The binder covers a mostly helical face of a bacterial S23 ribosomal protein, where a strip of nonpolar side chains and a tyrosine runs between charged and polar residues. It is a 69-residue minibinder that lies against this surface with two helices and a trailing loop.

Target sequence: MVENKFNFEDLRVYQLVLELVDRIYELTKNWPREEVFGLTNQLRRAIVSILLNIAEGSSRTKKDFKHFLDLARGSLYECIACLQVALNQKYLSREEYQELYSRLQTVSKMISALKRSIK

Starting binder sequence: SEERRKAFYKAFAKFLEAMQKAKEKELELLRKGEISDEEADEIYHKAIEKAFDAFQKWLSDNGFKTVNQ

Predicted starting complex, target first:
Amino acid sequence: MVENKFNFEDLRVYQLVLELVDRIYELTKNWPREEVFGLTNQLRRAIVSILLNIAEGSSRTKKDFKHFLDLARGSLYECIACLQVALNQKYLSREEYQELYSRLQTVSKMISALKRSIK
Amino acid sequence: SEERRKAFYKAFAKFLEAMQKAKEKELELLRKGEISDEEADEIYHKAIEKAFDAFQKWLSDNGFKTVNQ
């Protein structure tokens, strides 16, 4: 039982978001301490929310899964907005922003493809 | 400047509030069942896109970097 995987662990989109969680936690380690309960918290919560919505939805009916994928997309918009704030505050380099933006675009496309595959 | 920073965070907070309201509205529509789930999902998608677009417009109008900059 402990060695068995949940079905969402095999989803490529879940794996990509998990990598993004790790990247965002690493990048935000050095952000100003006054952001710990502000922007840092908001961004970390947003990226984790994408992960949790995919995981939660995958255990549900096909109809419910589509709903949770829609919620995940909302959290993805929140991530992008948080990254824009960080870029404008100079907490994030343009290069780091573009890396994260590109990877989030890939996740968005995969969410759409996954949603379309559900009949 | 401090005034510019305060206005920026106020606009960001307004965006987050709109995102939360879109989520709450979708849950209410699903609970009531007066429209199809697909229609409720579409309303949600339009609301979050509108909130995001409004934030992008505010950033642009006020000289801040947007998604393509």

All structures and binding effects described here, however plausible, are computed and have not been measured. Each candidate is compared with the parent sequence, meaning the best design up to that point.

## Candidate 1: Met19His/Thr66Gln

Met19, in the binder's first helix, rests against target Gly74 and Glu78, while loop residue Thr66 only grazes target Gln84. Together the mutations are predicted to destabilize the complex, and both are dropped. His19 keeps the methionine's partners and hydrogen bonds to both, and Gln66 remains peripheral. The new bonds may not repay the cost of burying a polar ring, though neither mutation is tested alone.

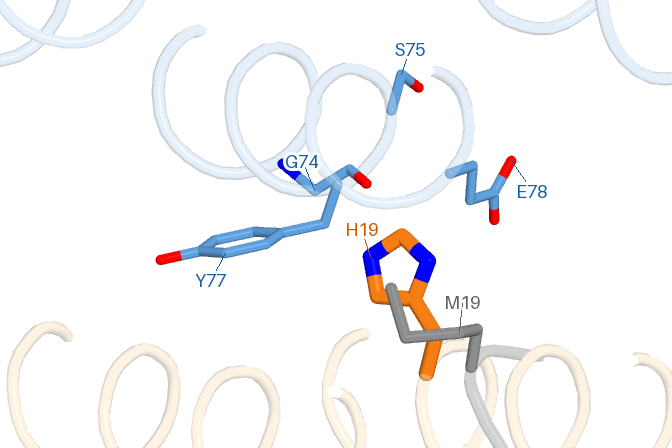
Met19His near target Gly74, Ser75, Tyr77 and Glu78, with the old side chain in gray, the new one in orange and target residues in blue. Only one of the repeated predictions is pictured each time, with dashes for its possible hydrogen bonds; some don't hold up in repeat predictions, and the text doesn't count them.

## Candidate 2: Asp41Lys/Phe55Trp

In the binder's second helix, Asp41 sits against the similarly charged target Asp70, and Phe55 touches target Ala81. Predicted affinity increases, and this becomes the parent sequence. Lys41 meets target His67, while Trp55 keeps Ala81, reaches target Val85 and hydrogen bonds to target Gln84. Relief of charge repulsion and a larger ring with a hydrogen-bond donor could both contribute.

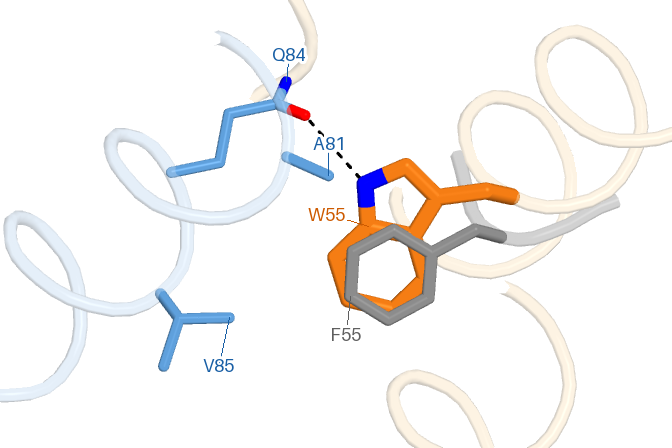
Phe55Trp beside target Ala81, Gln84 and Val85.

## Candidate 3: Phe52Val

Binder Phe52 lies against target Tyr77 and Ile80. Valine brings a large predicted loss and is not kept. The complex can no longer be modelled reliably, so there are no new contacts to read. A short, branched side chain probably cannot fill the ring's space, and it also suits a helix less well.

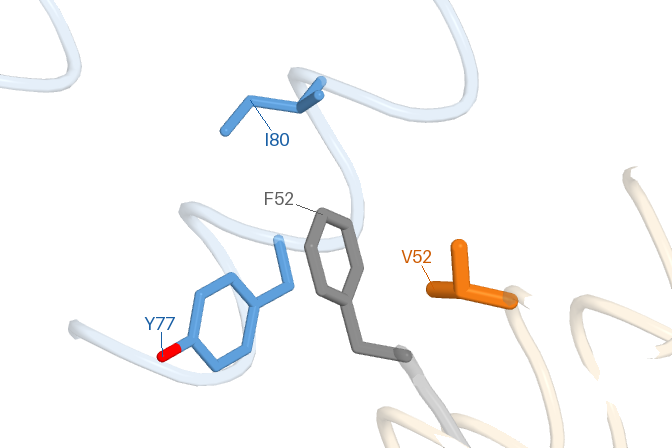
Phe52Val with target Tyr77 and Ile80.

## Candidate 4: Gln56Ala

Binder Gln56 forms a hydrogen bond with target Gln84. The mutation is computed to be unfavorable, so glutamine stays. Ala56 makes no lasting contact, and new packing by binder Ile48, Leu59 and Lys65 apparently fails to make up for the missing bond.

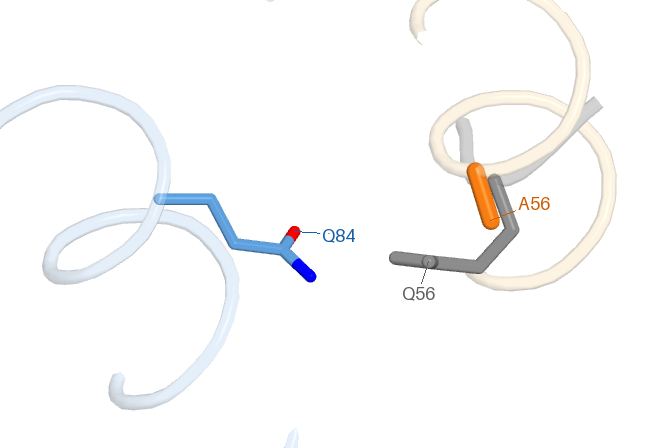
Gln56Ala next to target Gln84.

## Candidate 5: Glu38Val

In the parent sequence, Glu38 of the second helix forms a salt bridge with target Lys63. Predicted affinity decreases sharply, and the mutation is discarded. Val38 has no persistent partner, and binder Tyr9 loses contact with target Gln89. Losing the charge pair is a likely cause, perhaps compounded by valine's low helix propensity.

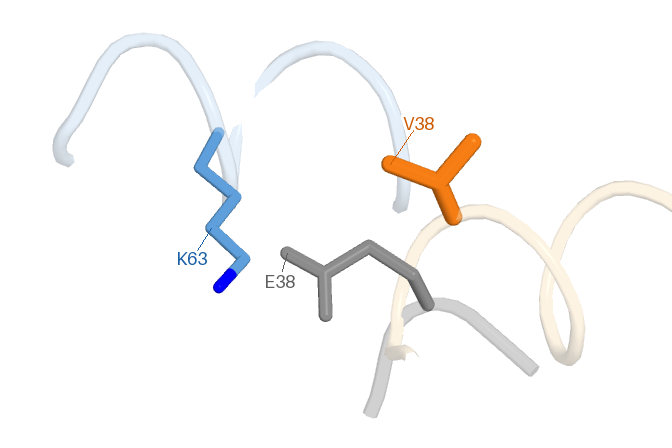
Glu38Val and target Lys63.

## Candidate 6: Val67Ile

Val67, in the binder's loop, leans on target Tyr101. Predicted affinity is essentially unchanged, and the parent sequence stands. Ile67 touches target Gln84 instead, suggesting that the loop can trade one modest contact for another.

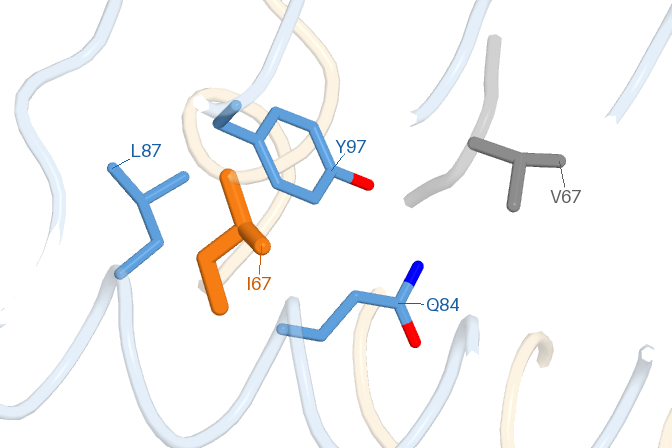
Val67Ile near target Gln84, Leu87 and Tyr97, with the old binder overlaid on the new pose.

## Candidate 7: Phe8Leu

Phe8, early in the binder's first helix, contacts target Val85 and Asn88. Leucine is predicted to stabilize the complex greatly and is carried forward. Leu8 sits against target Val85 and Gln89. Nearby, binder Arg5 gains a salt bridge to target Glu35 and contact with Gln89, and binder Tyr9 hydrogen bonds to Glu35. The smaller side chain may let this end of the helix settle so that its neighbors engage.

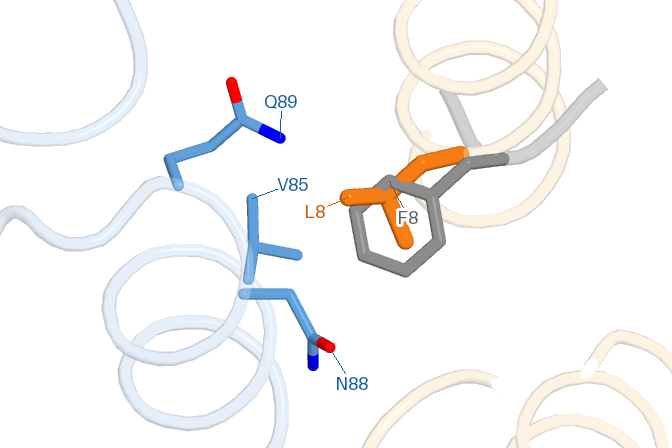
Phe8Leu among target Val85, Asn88 and Gln89.

## Candidate 8: Leu30Phe

Binder Leu30, late in the first helix, has no consistent target contact in the parent sequence. The mutation is computed to be neutral and is left out. Phe30 does reach target His67, but binder Phe15 loses target Tyr77, so the changes may cancel.

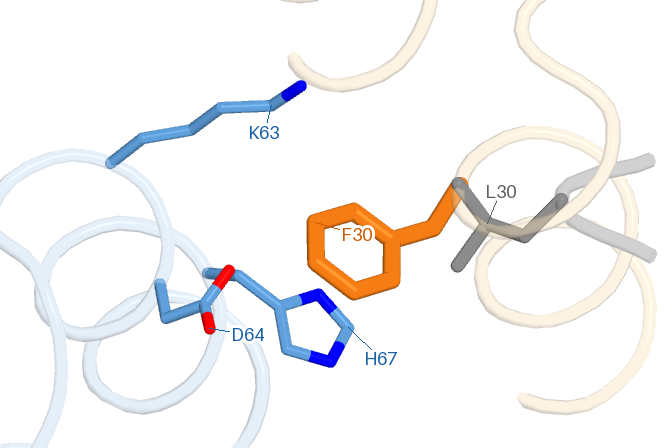
Leu30Phe near target Lys63, Asp64 and His67.

## Candidate 9: Leu16Arg

Binder Leu16 lies against target Gln42 and Glu78. Arginine gives neither a predicted gain nor a loss, and leucine remains. Arg16 touches only Gln42 and forms no salt bridge with Glu78. Simply placing an opposite charge nearby seems insufficient here.

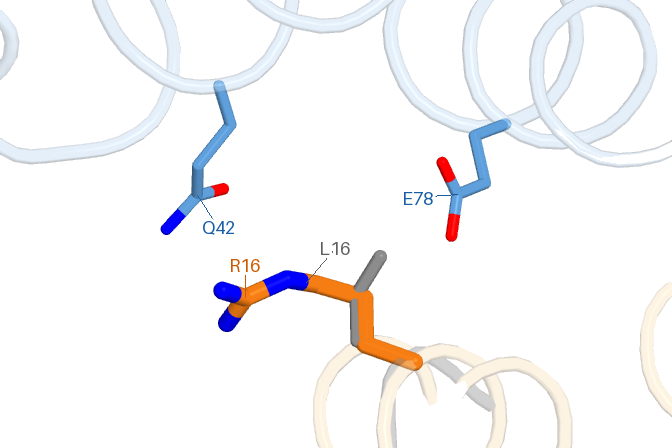
Leu16Arg with target Gln42 and Glu78.

## Candidate 10: Trp55Glu

Binder Trp55 covers target Ala81 and Val85 and hydrogen bonds to target Gln84. Glutamate is predicted to destabilize the complex severely, so tryptophan is retained. No dependable bound arrangement emerges. Since both phenylalanine and tryptophan fit here, the likely problem is exchanging a broad ring for a charge over nonpolar surface.

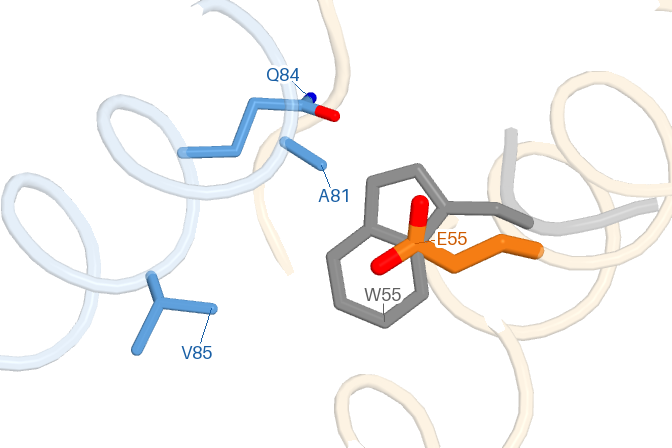
Trp55Glu beside target Ala81, Gln84 and Val85.

## Candidate 11: Phe12Gly/Glu26Arg

Binder Phe12 nestles among target Leu39, Ala81, Cys82 and Val85, while binder Glu26 touches and hydrogen bonds to target His67. The pair produces a large predicted loss and is rejected. Gly12 gives up all the ring's contacts, whereas Arg26 keeps His67 and adds a salt bridge to target Asp70. An uncovered hydrophobic patch and a more flexible helix are plausible causes, but the mutations' effects cannot be separated.

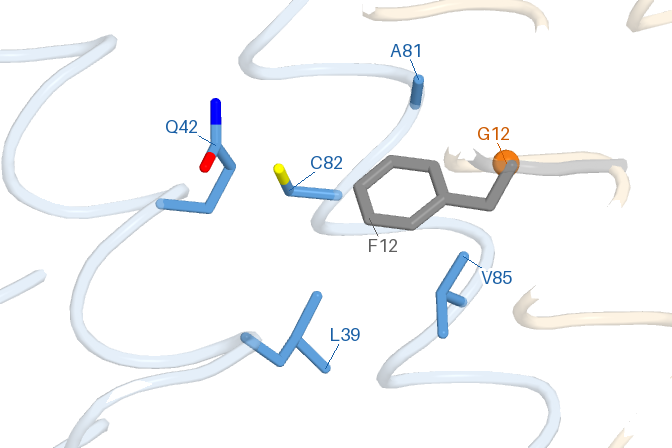
Phe12Gly with target Leu39, Gln42, Ala81, Cys82 and Val85.

## Candidate 12: Phe15Ala/Lys65Phe

Binder Phe15 spans target Tyr77, Glu78 and Ala81. Binder Lys65 touches target Leu87 and has a backbone hydrogen bond with target Asn88. Predicted affinity decreases, and neither mutation is kept. Ala15 no longer engages the target, while Phe65 preserves the lysine's contacts and adds packing against Asn88. Lost coverage at the center may outweigh anything gained in the loop.

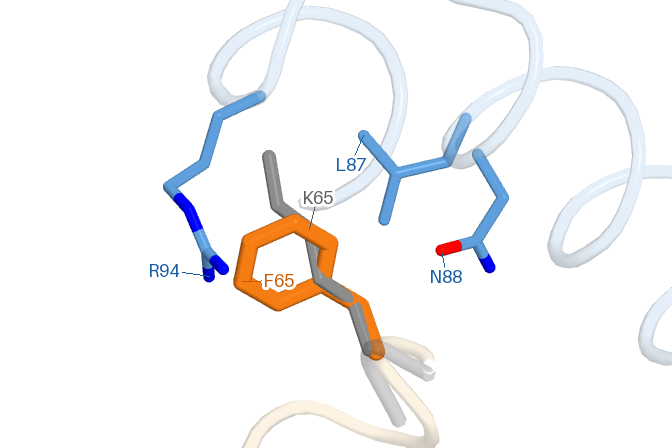
Lys65Phe near target Leu87, Asn88 and Arg94.

## Candidate 13: Glu26Tyr

Binder Glu26 rests on target His67 and hydrogen bonds to it. Tyrosine is computed to be favorable and joins the parent sequence. Tyr26 hydrogen bonds to target His67 and Asp70 and lies against Asp70 and Leu71. Binder Lys23 and Leu27 now also reach Leu71, and binder Leu30 reaches His67. A neutral ring with a hydroxyl probably suits this mix of acidic and nonpolar surface.

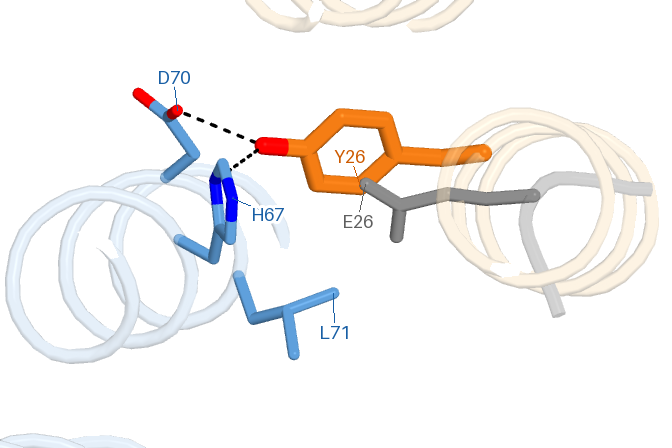
Glu26Tyr beside target His67, Asp70 and Leu71.

## Candidate 14: Thr66Val

Binder Thr66 only brushes target Gln84 and Tyr97. Predicted affinity holds level, so threonine stays. Val66 is similarly marginal, while its neighbor Val67 shifts from target Tyr101 to target Leu87 and Tyr97. The loop appears to have several comparable arrangements.

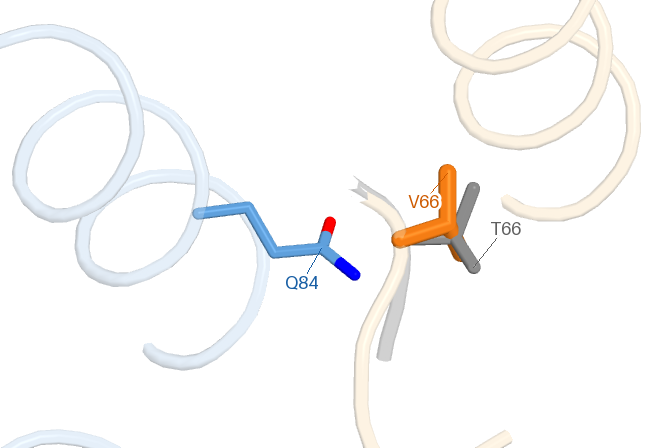
Thr66Val and target Gln84.

## Candidate 15: Phe52Trp/Val67Asn

Binder Phe52 contacts target Tyr77 and Ile80, and binder Val67 contacts target Tyr101. The modelled complex is about as stable as before, and the parent sequence is retained. Trp52 keeps both partners and adds target Ala81, while Asn67 moves to target Tyr97. Given the valine result, position 52 seems to need a large side chain, with either ring acceptable, although the paired mutations could offset each other.

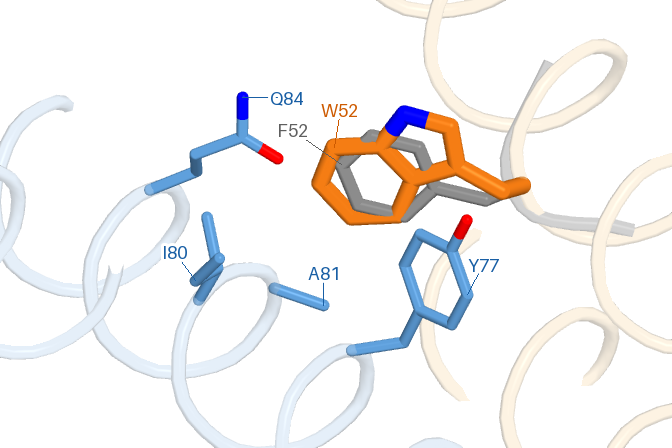
Phe52Trp among target Tyr77, Ile80, Ala81 and Gln84.

## Candidate 16: Phe12Leu/Lys65Pro

Binder Phe12 covers target Leu39, Ala81, Cys82 and Val85, and binder Lys65 engages target Leu87 and Asn88. There is no appreciable predicted change, and the pair is not adopted. Leu12 retains Ala81 and Val85, while Pro65 loses the lysine's contacts and merely skims target Gln84. Leucine, unlike glycine, may preserve enough nonpolar coverage, perhaps helped by binder Leu8 regaining Val85.

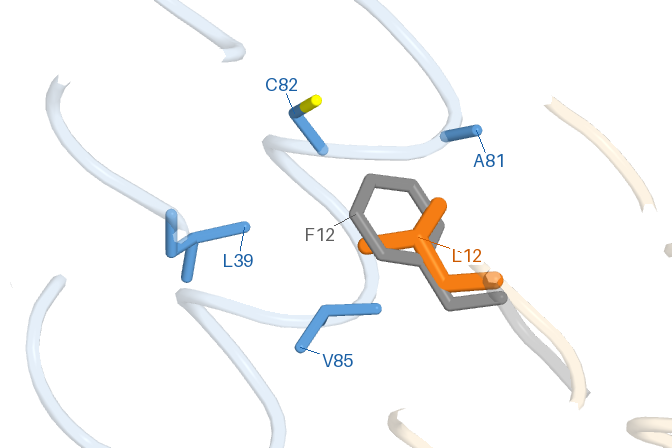
Phe12Leu with target Leu39, Ala81, Cys82 and Val85.

## Candidate 17: Tyr26Asp

Binder Tyr26 hydrogen bonds to target His67 and Asp70 and lies over target Leu71. Aspartate results in a predicted loss, so tyrosine is kept. Asp26 holds only the His67 bond, and binder Lys23 and Leu27 lose Leu71 too. The short acid probably leaves this surface uncovered while bringing negative charge toward Asp70.

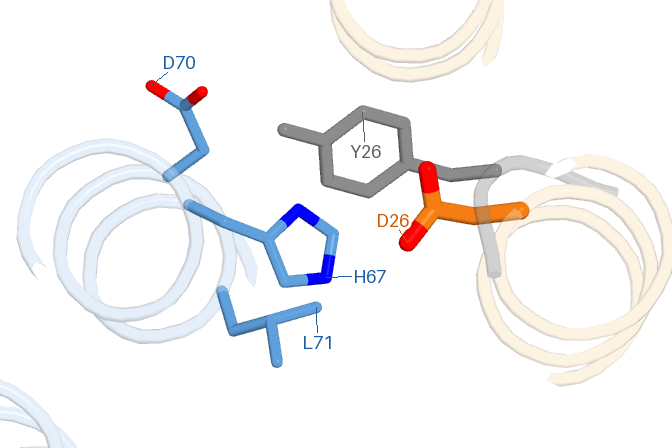
Tyr26Asp near target His67, Asp70 and Leu71.

## The resulting design

The best design overall is candidate 13, which carries Phe8Leu/Glu26Tyr/Asp41Lys/Phe55Trp and shows a large predicted gain over the start.

Final binder sequence: SEERRKALYKAFAKFLEAMQKAKEKYLELLRKGEISDEEAKEIYHKAIEKAFDAWQKWLSDNGFKTVNQ

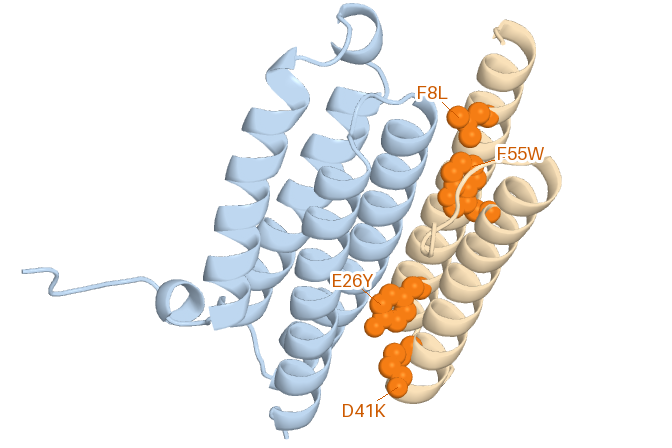
The whole final complex, with the target in pale blue, the binder in pale orange and side chains that differ from the start as orange spheres.

## What this target wants

The predictions favor large nonpolar side chains at binder positions 12, 15, 52 and 55, covering the target helix around Tyr77, Ile80, Ala81 and Val85. Phenylalanine serves at the first three, and tryptophan at 55 adds a hydrogen bond to target Gln84, which binder Gln56 also engages. Leucine at 12 and tryptophan at 52 appear tolerated, though those readings, like the need for bulk at 12 and 15, rest on paired mutations. Binder position 8 prefers leucine to phenylalanine, apparently letting binder Arg5 and Tyr9 reach target Glu35.

Around target His67, Asp70 and Leu71, the predictions favor tyrosine over either acid at binder position 26. Lysine at binder position 41 is supported only jointly with Trp55, and it lies near target Lys115 in the final model. Glutamate is preferred to valine at binder position 38, even though binder Asp37 supplies the final salt bridge to target Lys63.

The changes to avoid are cutting the central rings down to small side chains, putting an acid at binder position 55, and stripping the polar groups from binder Glu38 or Gln56. The mutations tried at binder positions 16 and 30 and in the loop from 65 to 67 bring no predicted gain, even where they add a contact.